A Minibinder for a SocA Family Protein: Predict, Then Explain

The target is a SocA family protein from Sutterella, and the sequence shown may be one domain of it.

Target sequence: MVDVVKAAQIAAYFLWKNFGQMPSWKLMLLMYFAEREFLLQHGERLTGGCMAAMRHGPVLLEIYDFIEFPGRNPGWSIWISGQANGKLSSPKIEDVDPQKPLEVFDDLSRAEVQILEAVFARYERLTHWESGDLMLMKKYAPEWDAPKGSTSPLSLRFILMSHGKNEQEANGIIRHIQEMDLVRDSLRALF

Starting minibinder sequence: MSERSRRLADLSPDEVDEFEAQEAAEQIARLKARFAEAFLREQGVPPTDEQLDDLSFFSELLRR

Folding the sequences together gives this model.
Amino acid sequence: MVDVVKAAQIAAYFLWKNFGQMPSWKLMLLMYFAEREFLLQHGERLTGGCMAAMRHGPVLLEIYDFIEFPGRNPGWSIWISGQANGKLSSPKIEDVDPQKPLEVFDDLSRAEVQILEAVFARYERLTHWESGDLMLMKKYAPEWDAPKGSTSPLSLRFILMSHGKNEQEANGIIRHIQEMDLVRDSLRALF
Amino acid sequence: MSERSRRLADLSPDEVDEFEAQEAAEQIARLKARFAEAFLREQGVPPTDEQLDDLSFFSELLRR
Repeated sequence: MVDVVKAAQIAAYFLWKNFGQMPSWKLMLLMYFAEREFLLQHGERLTGGCMAAMRHGPVLLEIYDFIEFPGRNPGWSIWISGQANGKLSSPKIEDVDPQKPLEVFDDLSRAEVQILEAVFARYERLTHWESGDLMLMKKYAPEWDAPKGSTSPLSLRFILMSHGKNEQEANGIIRHIQEMDLVRDSLRALF
Repeated sequence: MSERSRRLADLSPDEVDEFEAQEAAEQIARLKARFAEAFLREQGVPPTDEQLDDLSFFSELLRR
């Protein structure tokens, strides 16, 4: 379902852009924004992570799981390490050539990297996100509305339409993703 | 195309939304179970319903 190694490389890419480390909450938000931006621009999933609203912002559930309950995913743990100060780092990014980053991030395409660069440039200044600025969160994530609720799913259609897709465009993207995401067949037994 | 793949391709947009929501709800339930297990191990008592509903940054609760 989620592409764990690609997700880990994307996380490591953001850590590399942030001089080697980053608070876990910021990394979680950047990963969500990258997934959303790839969906908006290319009509495809980036990591395949489940998009949900938490009390303090939108997340990809699998990334939250990997960060908050480490040790269950070797593909992630090879790339991403915890620090004692609540920050994340990577043992894989010390030797990245800035002119040839894809020699290290070899599961990422040029199109994916362009999305990561745009997302980092747009949102990296969210150094004050931990203050819980509700107006700023609503500005960047209008689809998120769970300040007092429990963690809940975010609909792909609702996300797309919150960001300028009409219903026909959103349904077309969902149909395309559905046709490409055959790995989810195992859950058809529940319907 | 498999029989299973054909049935998946027949879902309406509303049915896909329901499928996505159910899948995410199951993952949230698994995360809540992991939180409750870790909380019990570290605190010696089960978490409250309010603590379970507040998953965000709960690792900071465990580090306190």

Every structure and every binding effect below was computed, and none was measured.

Round 1. Indicate whether S56G raises, lowers, or preserves binding to the target, taking the starting design as the baseline.

Prediction: Preserves it. The baseline stays as it was. Ser56 sits in the binder's loop just before helix 4. Its side chain hydrogen-bonds to the backbone of the target's Arg55 and packs against the target's His56. Gly56 has no side chain to do either, and only grazes the target's Met54 and Tyr64. The lost hydrogen bond was probably worth little overall.

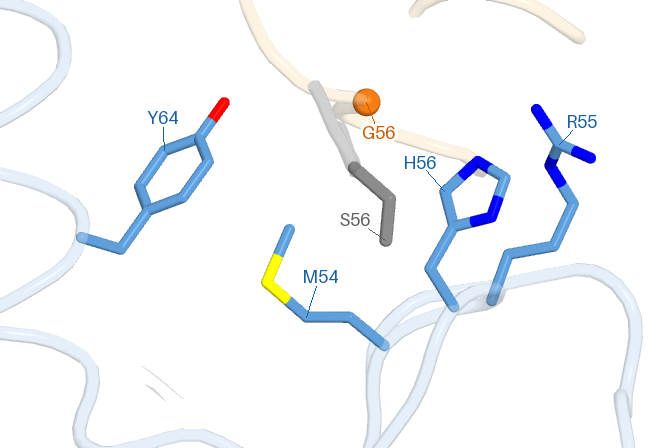
S56G in close-up, with the old side chain in gray, the new one in orange and target residues Met54, Arg55, His56 and Tyr64 in blue. In every panel, a dashed line is a polar contact in that particular model; a bond that most other predictions lack is treated as absent in the text.

Round 2. Is the F35Y variant predicted to strengthen or weaken binding to the target?

Prediction: Neither; predicted binding stays about the same, and the baseline is kept. Phe35, on the binder's helix 2, lightly touches the target's Phe69, while Tyr35 packs against it more firmly. Elsewhere, the binder's Leu11 gains a backbone hydrogen bond to the target's Gln178, and its Phe57 loses packing on the target's Trp25. Both side chains are aromatic rings of similar size, which probably explains the small effect.

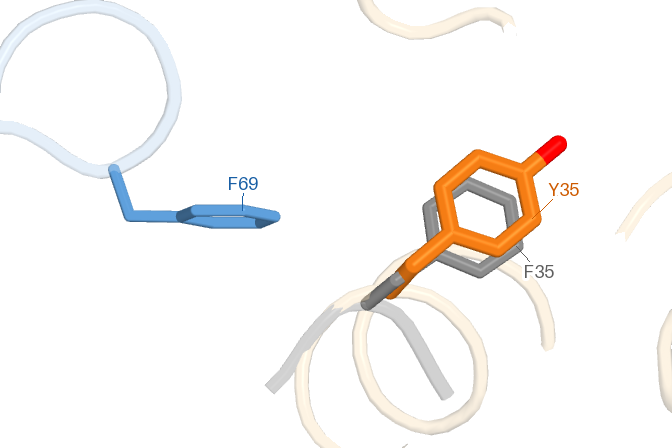
F35Y in close-up, with target residue Phe69.

Round 3. Should D17W be considered a gain-of-binding variant?

Prediction: No, binding is neutral, so the baseline does not change. Asp17, on helix 2 of the binder, forms a salt bridge with the target's Arg157. Trp17 gives that up and packs instead on the target's Pro153, Leu154 and Ser155. The binder's Phe57 again loses its packing on Trp25 of the target. A charge pairing seems to have been traded for nonpolar contact of similar value.

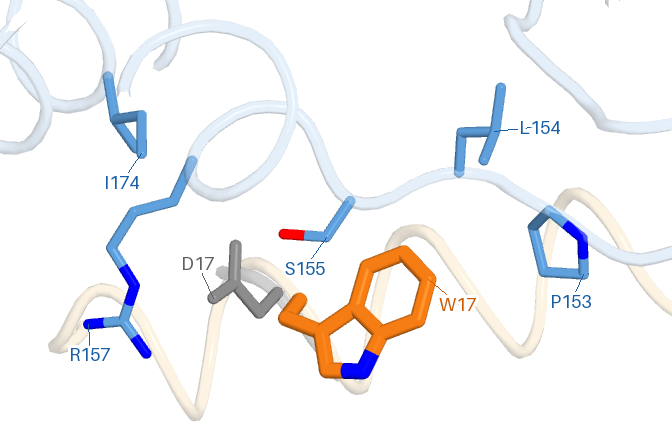
D17W in close-up, with target residues Pro153, Leu154, Ser155, Arg157 and Ile174.

Round 4. In a hypothetical where the baseline acquires F58L, which direction would binding move?

Prediction: Upward, most likely. This variant becomes the new baseline. Phe58, at the start of the binder's helix 4, packs on the target's Tyr64, Glu68 and Phe69, whereas Leu58 keeps no steady contact. Far from the substitution, the binder's Leu8 gains packing on the target's Gln178 and Asp181, and Leu11 gains a backbone hydrogen bond to Gln178. Against that, the binder's Glu20 loses a salt bridge with Arg45, Gln27 a hydrogen bond to Glu62, and Ile28 its packing on Ser152. The contacts at position 58 do not explain the gain.

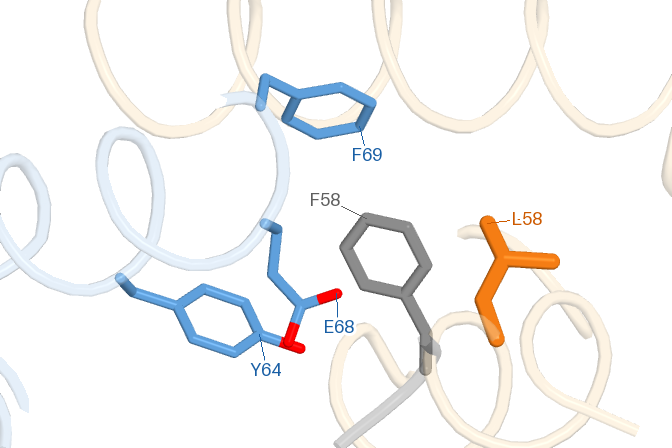
F58L in close-up, with target residues Tyr64, Glu68 and Phe69.

Round 5. Does L31F favour binding or disfavour it?

Prediction: Disfavours it, by a large margin, and the baseline stands. Leu31 lies midway along the binder's helix 2 and packs on the target's Leu61, Tyr64 and Asp65. With Phe31, the modelling no longer settles on a trustworthy placement of the binder, so there are no new contacts to interpret. The bulkier ring may simply not fit here.

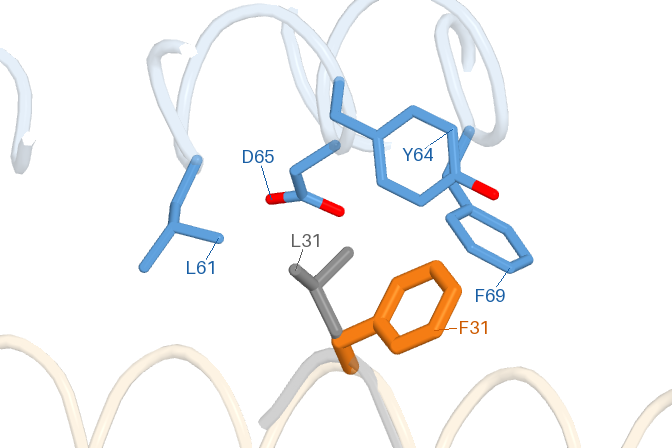
L31F in close-up, laid onto the earlier design's pose, with target residues Leu61, Tyr64, Asp65 and Phe69.

Round 6. Indicate whether A9T, D14E and S56F, made together, raise, lower, or preserve binding to the target.

Prediction: They lower it, and the baseline is unchanged. On helix 1 of the binder, Ala9 and Thr9 both touch the target only lightly. At the start of helix 2, Asp14 has a salt bridge with the target's Arg157, but Glu14 lies near the target's Glu167, a like charge. In the loop, Phe56 packs on the target's His56, which Ser56 only brushed. The binder's first residues also let go: Met1 leaves Leu182, Ser2 loses a hydrogen bond to Asp185, and Arg4 loses a salt bridge with Asp181. Glu20 regains its salt bridge with Arg45, and Ile28 packs on Ser152 and Pro153. The like charges may contribute, but the round cannot separate the three substitutions.

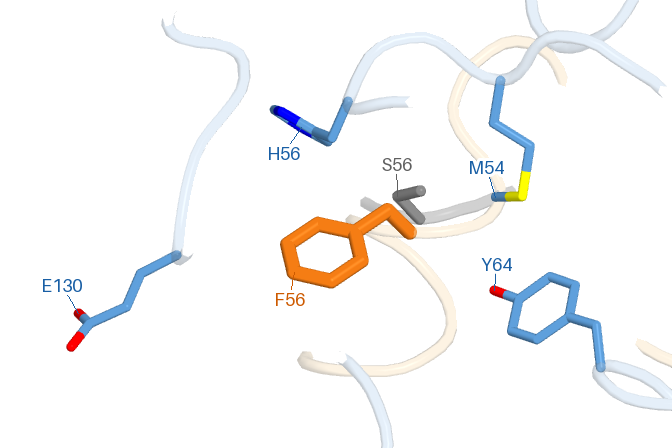
S56F in close-up, with target residues Met54, His56, Tyr64 and Glu130.

Round 7. Is the variant carrying D14E, A24V and F35Y predicted to strengthen or weaken binding to the target?

Prediction: Predicted to weaken it; the baseline holds. All three positions are on the binder's helix 2. Glu14 again loses the salt bridge with the target's Arg157. Val24 keeps Ala24's packing on Pro153 and adds Cys50, while Tyr35 packs on Tyr64, Glu68 and Phe69 just as Phe35 does. The binder's Ser2, Arg4 and Ser5 lose contacts with the target's Asp185 and Asp181. D14E is common to this round and the last, which makes it a suspect, though neither round tests it alone.

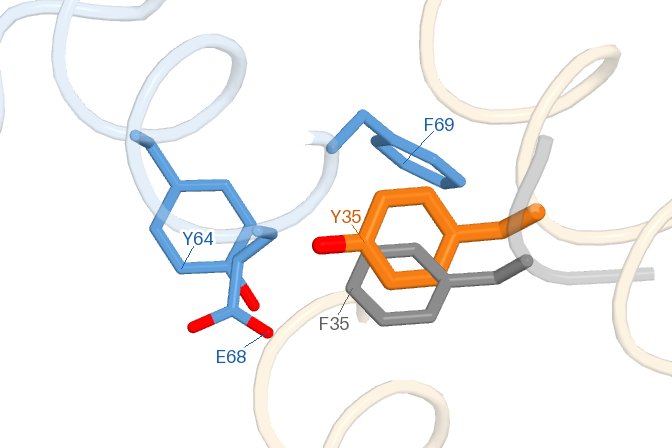
F35Y in close-up, with target residues Tyr64, Glu68 and Phe69.

Round 8. Should A9E be considered a gain-of-binding variant?

Prediction: No, it loses binding, and heavily. The baseline remains. Ala9 faintly touches the target's Gln178 and Leu182. Glu9 packs on Leu182 and makes a backbone hydrogen bond to Gln178, so its local contacts actually increase. Yet the binder's Met1, Ser2 and Arg4 lose their contacts with Leu182, Asp185 and Asp181. The likely problem is charge: a negative side chain has been added near an acidic part of the target.

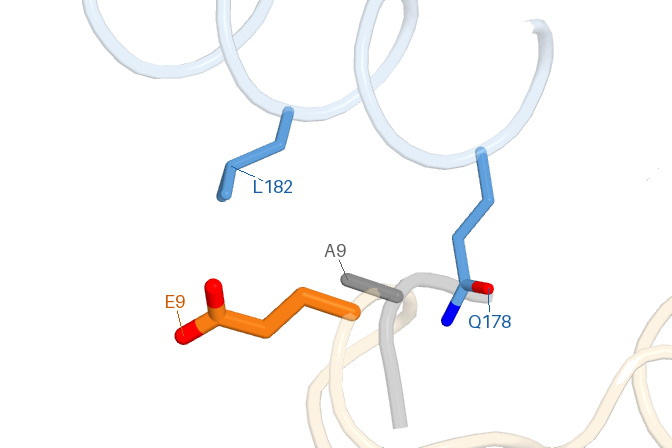
A9E in close-up, with target residues Gln178 and Leu182.

Round 9. In a hypothetical where the baseline acquires S59Y, which direction would binding move?

Prediction: Downward, most likely, and a long way; the baseline stays. Ser59, on the binder's helix 4, hydrogen-bonds to the target's Glu68. Tyr59 swaps this for packing on Trp25, Met28 and Tyr64, with hydrogen bonds to the backbone of Trp25 and, from its own backbone, to Tyr64. Meanwhile the binder's Glu20 loses its contacts with Leu156, and Phe35 its packing on Tyr64. The listed contacts do not account for so large a drop, though the extra bulk may carry a cost.

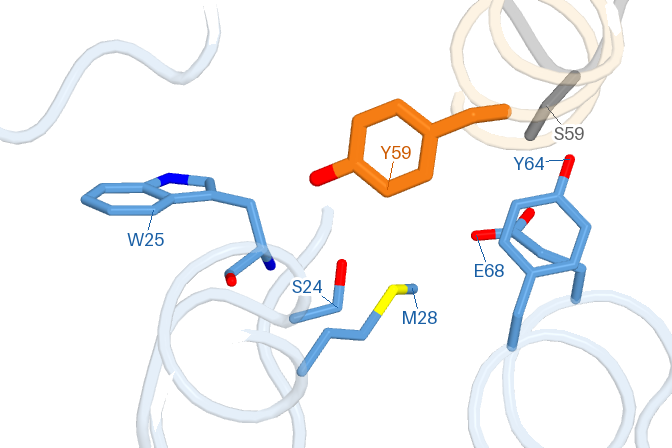
S59Y in close-up, with target residues Ser24, Trp25, Met28, Tyr64 and Glu68.

Round 10. Does E20Y favour binding or disfavour it?

Prediction: Favours it, and the variant is the new baseline. Glu20, on the binder's helix 2, packs on the target's Leu156 and hydrogen-bonds to its backbone. Tyr20 keeps the packing, extends it to Ile177 and Asp181, and hydrogen-bonds to Asp181. The binder's Leu8 and Ala9 also pack on Leu182, although Asp17 loses its salt bridge with Arg157. An uncharged aromatic side chain probably suits this spot, beside an acidic residue, better than a negative one.

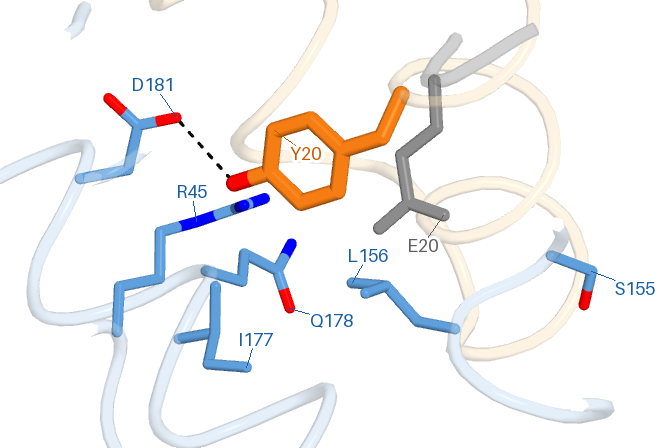
E20Y in close-up, with target residues Arg45, Ser155, Leu156, Ile177, Gln178 and Asp181.

Round 11. Indicate whether Y20E, Q27P and L31M, made together, raise, lower, or preserve binding to the target.

Prediction: They lower it, by a large margin, so the baseline is kept. All three lie on the binder's helix 2. Glu20 returns to contacting only Leu156, giving up Ile177 and Asp181. Pro27 barely reaches the target, where Gln27 packed on Leu61. Met31 keeps all of Leu31's partners. The whole binder shifts, and its Arg4 and Leu8 lose contacts with Asp181 and Gln178. Proline tends to disrupt helices, which may matter here, but the three effects cannot be separated.

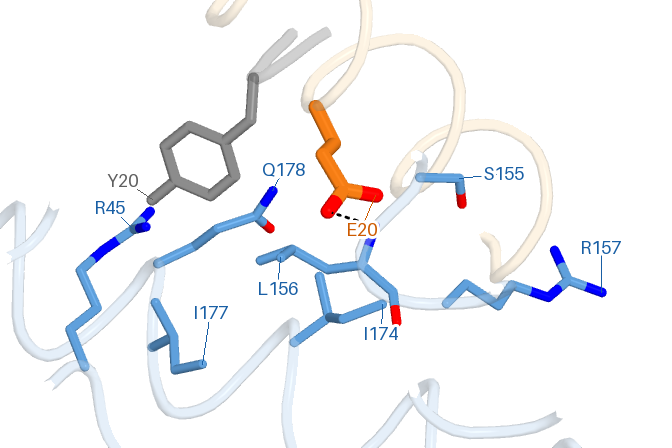
Y20E in close-up, with target residues Arg45, Ser155, Leu156, Arg157, Ile174, Ile177 and Gln178.

Round 12. Is the S5A variant predicted to strengthen or weaken binding to the target?

Prediction: Neither; predicted binding stays about the same, and the baseline does not move. Ser5, on the binder's helix 1, hydrogen-bonds to the target's Asp185. Ala5 cannot do so through its side chain, but it packs on the same residue, and the binder's Ser2 adds a backbone hydrogen bond to it. That may make up for the loss.

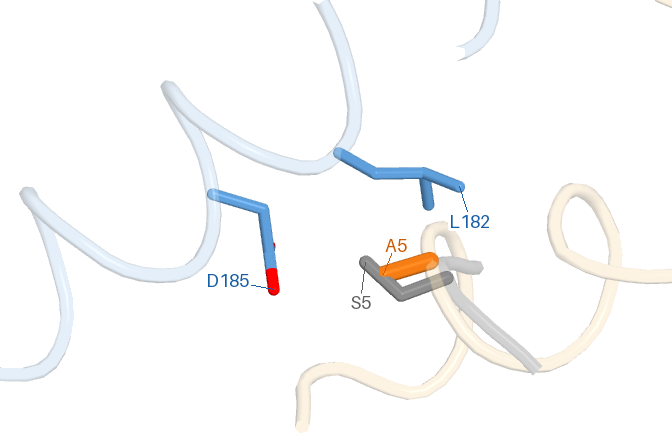
S5A in close-up, with target residues Leu182 and Asp185.

Round 13. Should Q27V, K32R and S56P, made together, be considered a gain-of-binding variant?

Prediction: Yes, the trio gains binding and becomes the new baseline. On the binder's helix 2, Val27 packs on the target's Leu61 as Gln27 did, and Arg32 just reaches Ser150, where Lys32 had no steady contact. In the loop, Ser56's hydrogen bond to His56 gives way to a backbone hydrogen bond from Pro56 to Tyr64. Next door, the binder's Phe57 gains packing on Tyr64 and Ile67, while Leu55 loses a backbone hydrogen bond to Tyr64. A nonpolar valine suits a leucine neighbour, but the credit cannot be divided among the three.

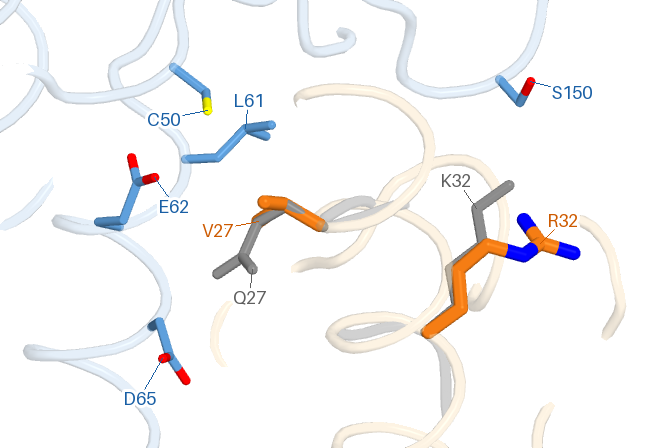
Q27V and K32R in close-up, with target residues Cys50, Leu61, Glu62, Asp65 and Ser150.

Round 14. In a hypothetical where the baseline acquires E60L, which direction would binding move?

Prediction: Downward, most likely, and the baseline stays. Glu60, on the binder's helix 4, only skims the target's Gly86, and Leu60 has no steady contact at all. The binder's Phe35 gains packing on Tyr64, Glu68 and Phe69, but Asp53 loses its backbone hydrogen bonds with Thr151, and Leu55 its packing there. With so little contact at position 60 itself, the cause remains unclear.

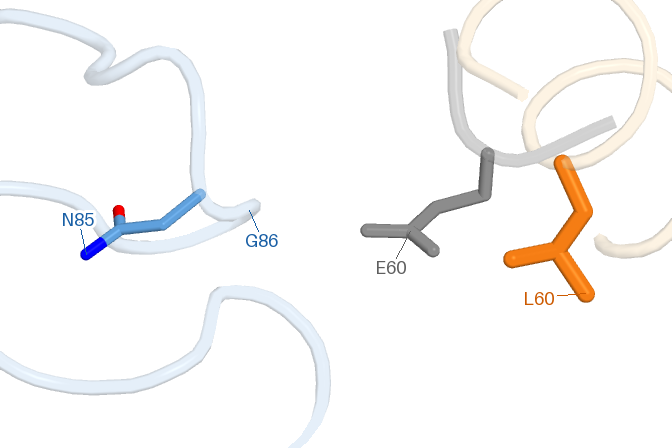
E60L in close-up, with target residues Asn85 and Gly86.

Round 15. Do R4E, A21V and L55S, made together, favour binding or disfavour it?

Prediction: They disfavour it, strongly, and the baseline is kept. On the binder's helix 1, Arg4 has a salt bridge with the target's Asp181, and Glu4 has no steady contact. On helix 2, Val21 packs on Pro153 and Ser155, which Ala21 scarcely did. In the loop, Leu55 packs on Met54, Tyr64 and Thr151, while Ser55 keeps only a hydrogen bond to Tyr64. The binder's Leu8, Ala9 and Leu11 also lose contacts with Asp181 and Gln178. Reversing the charge opposite an aspartate is a likely part of the harm, though the round does not isolate it.

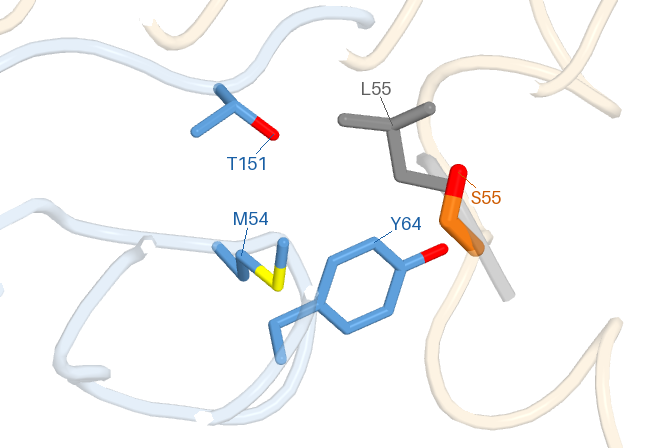
L55S in close-up, with target residues Met54, Tyr64 and Thr151.

The overall best is therefore the round 13 design, which carries E20Y, Q27V, K32R, S56P and F58L and is predicted to bind far better than the start.

Final minibinder sequence: MSERSRRLADLSPDEVDEFYAQEAAEVIARLRARFAEAFLREQGVPPTDEQLDDLPFLSELLRR

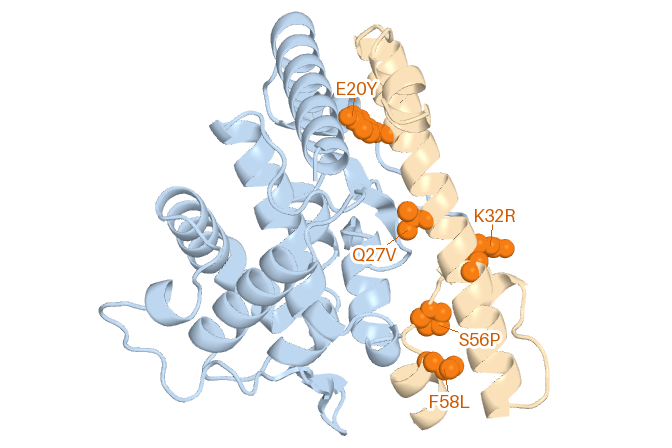
The whole final complex, with the target in pale blue, the binder in pale orange and the side chains that differ from the start as orange spheres.

What does this target want from a binder? The predictions favor a helix 2 that carries much of the interface. Position 31 needs a mid-sized nonpolar side chain: leucine packs well on the target's Leu61 and Tyr64, and phenylalanine is strongly disfavored. Position 20 favors tyrosine over glutamate beside Leu156, Ile177 and Asp181. Position 27 accepts valine against Leu61, while proline there appears only in a failing trio. Position 14 looks better as aspartate, facing Arg157, than as glutamate, though that was never tested alone.

Helix 1 meets an acidic patch, Asp181 and Asp185. The predictions favor keeping Arg4 there and leaving position 9 small and uncharged; glutamate at 9 is strongly disfavored, and glutamate at 4 appears only in a losing trio. Around the last loop and helix 4, they favor Leu55 and Phe57 as nonpolar contacts, leucine over phenylalanine at 58, serine over tyrosine at 59 and glutamate over leucine at 60. Proline at 56 came in with a winning trio, so its own share is unknown.

Some positions are forgiving: 5, 17 and 35 each took a single substitution with little predicted change, as did 56 with glycine. Above all, avoid added negative charge near the acidic patch and added bulk at positions 31 and 59. More contacts did not always mean stronger predicted binding.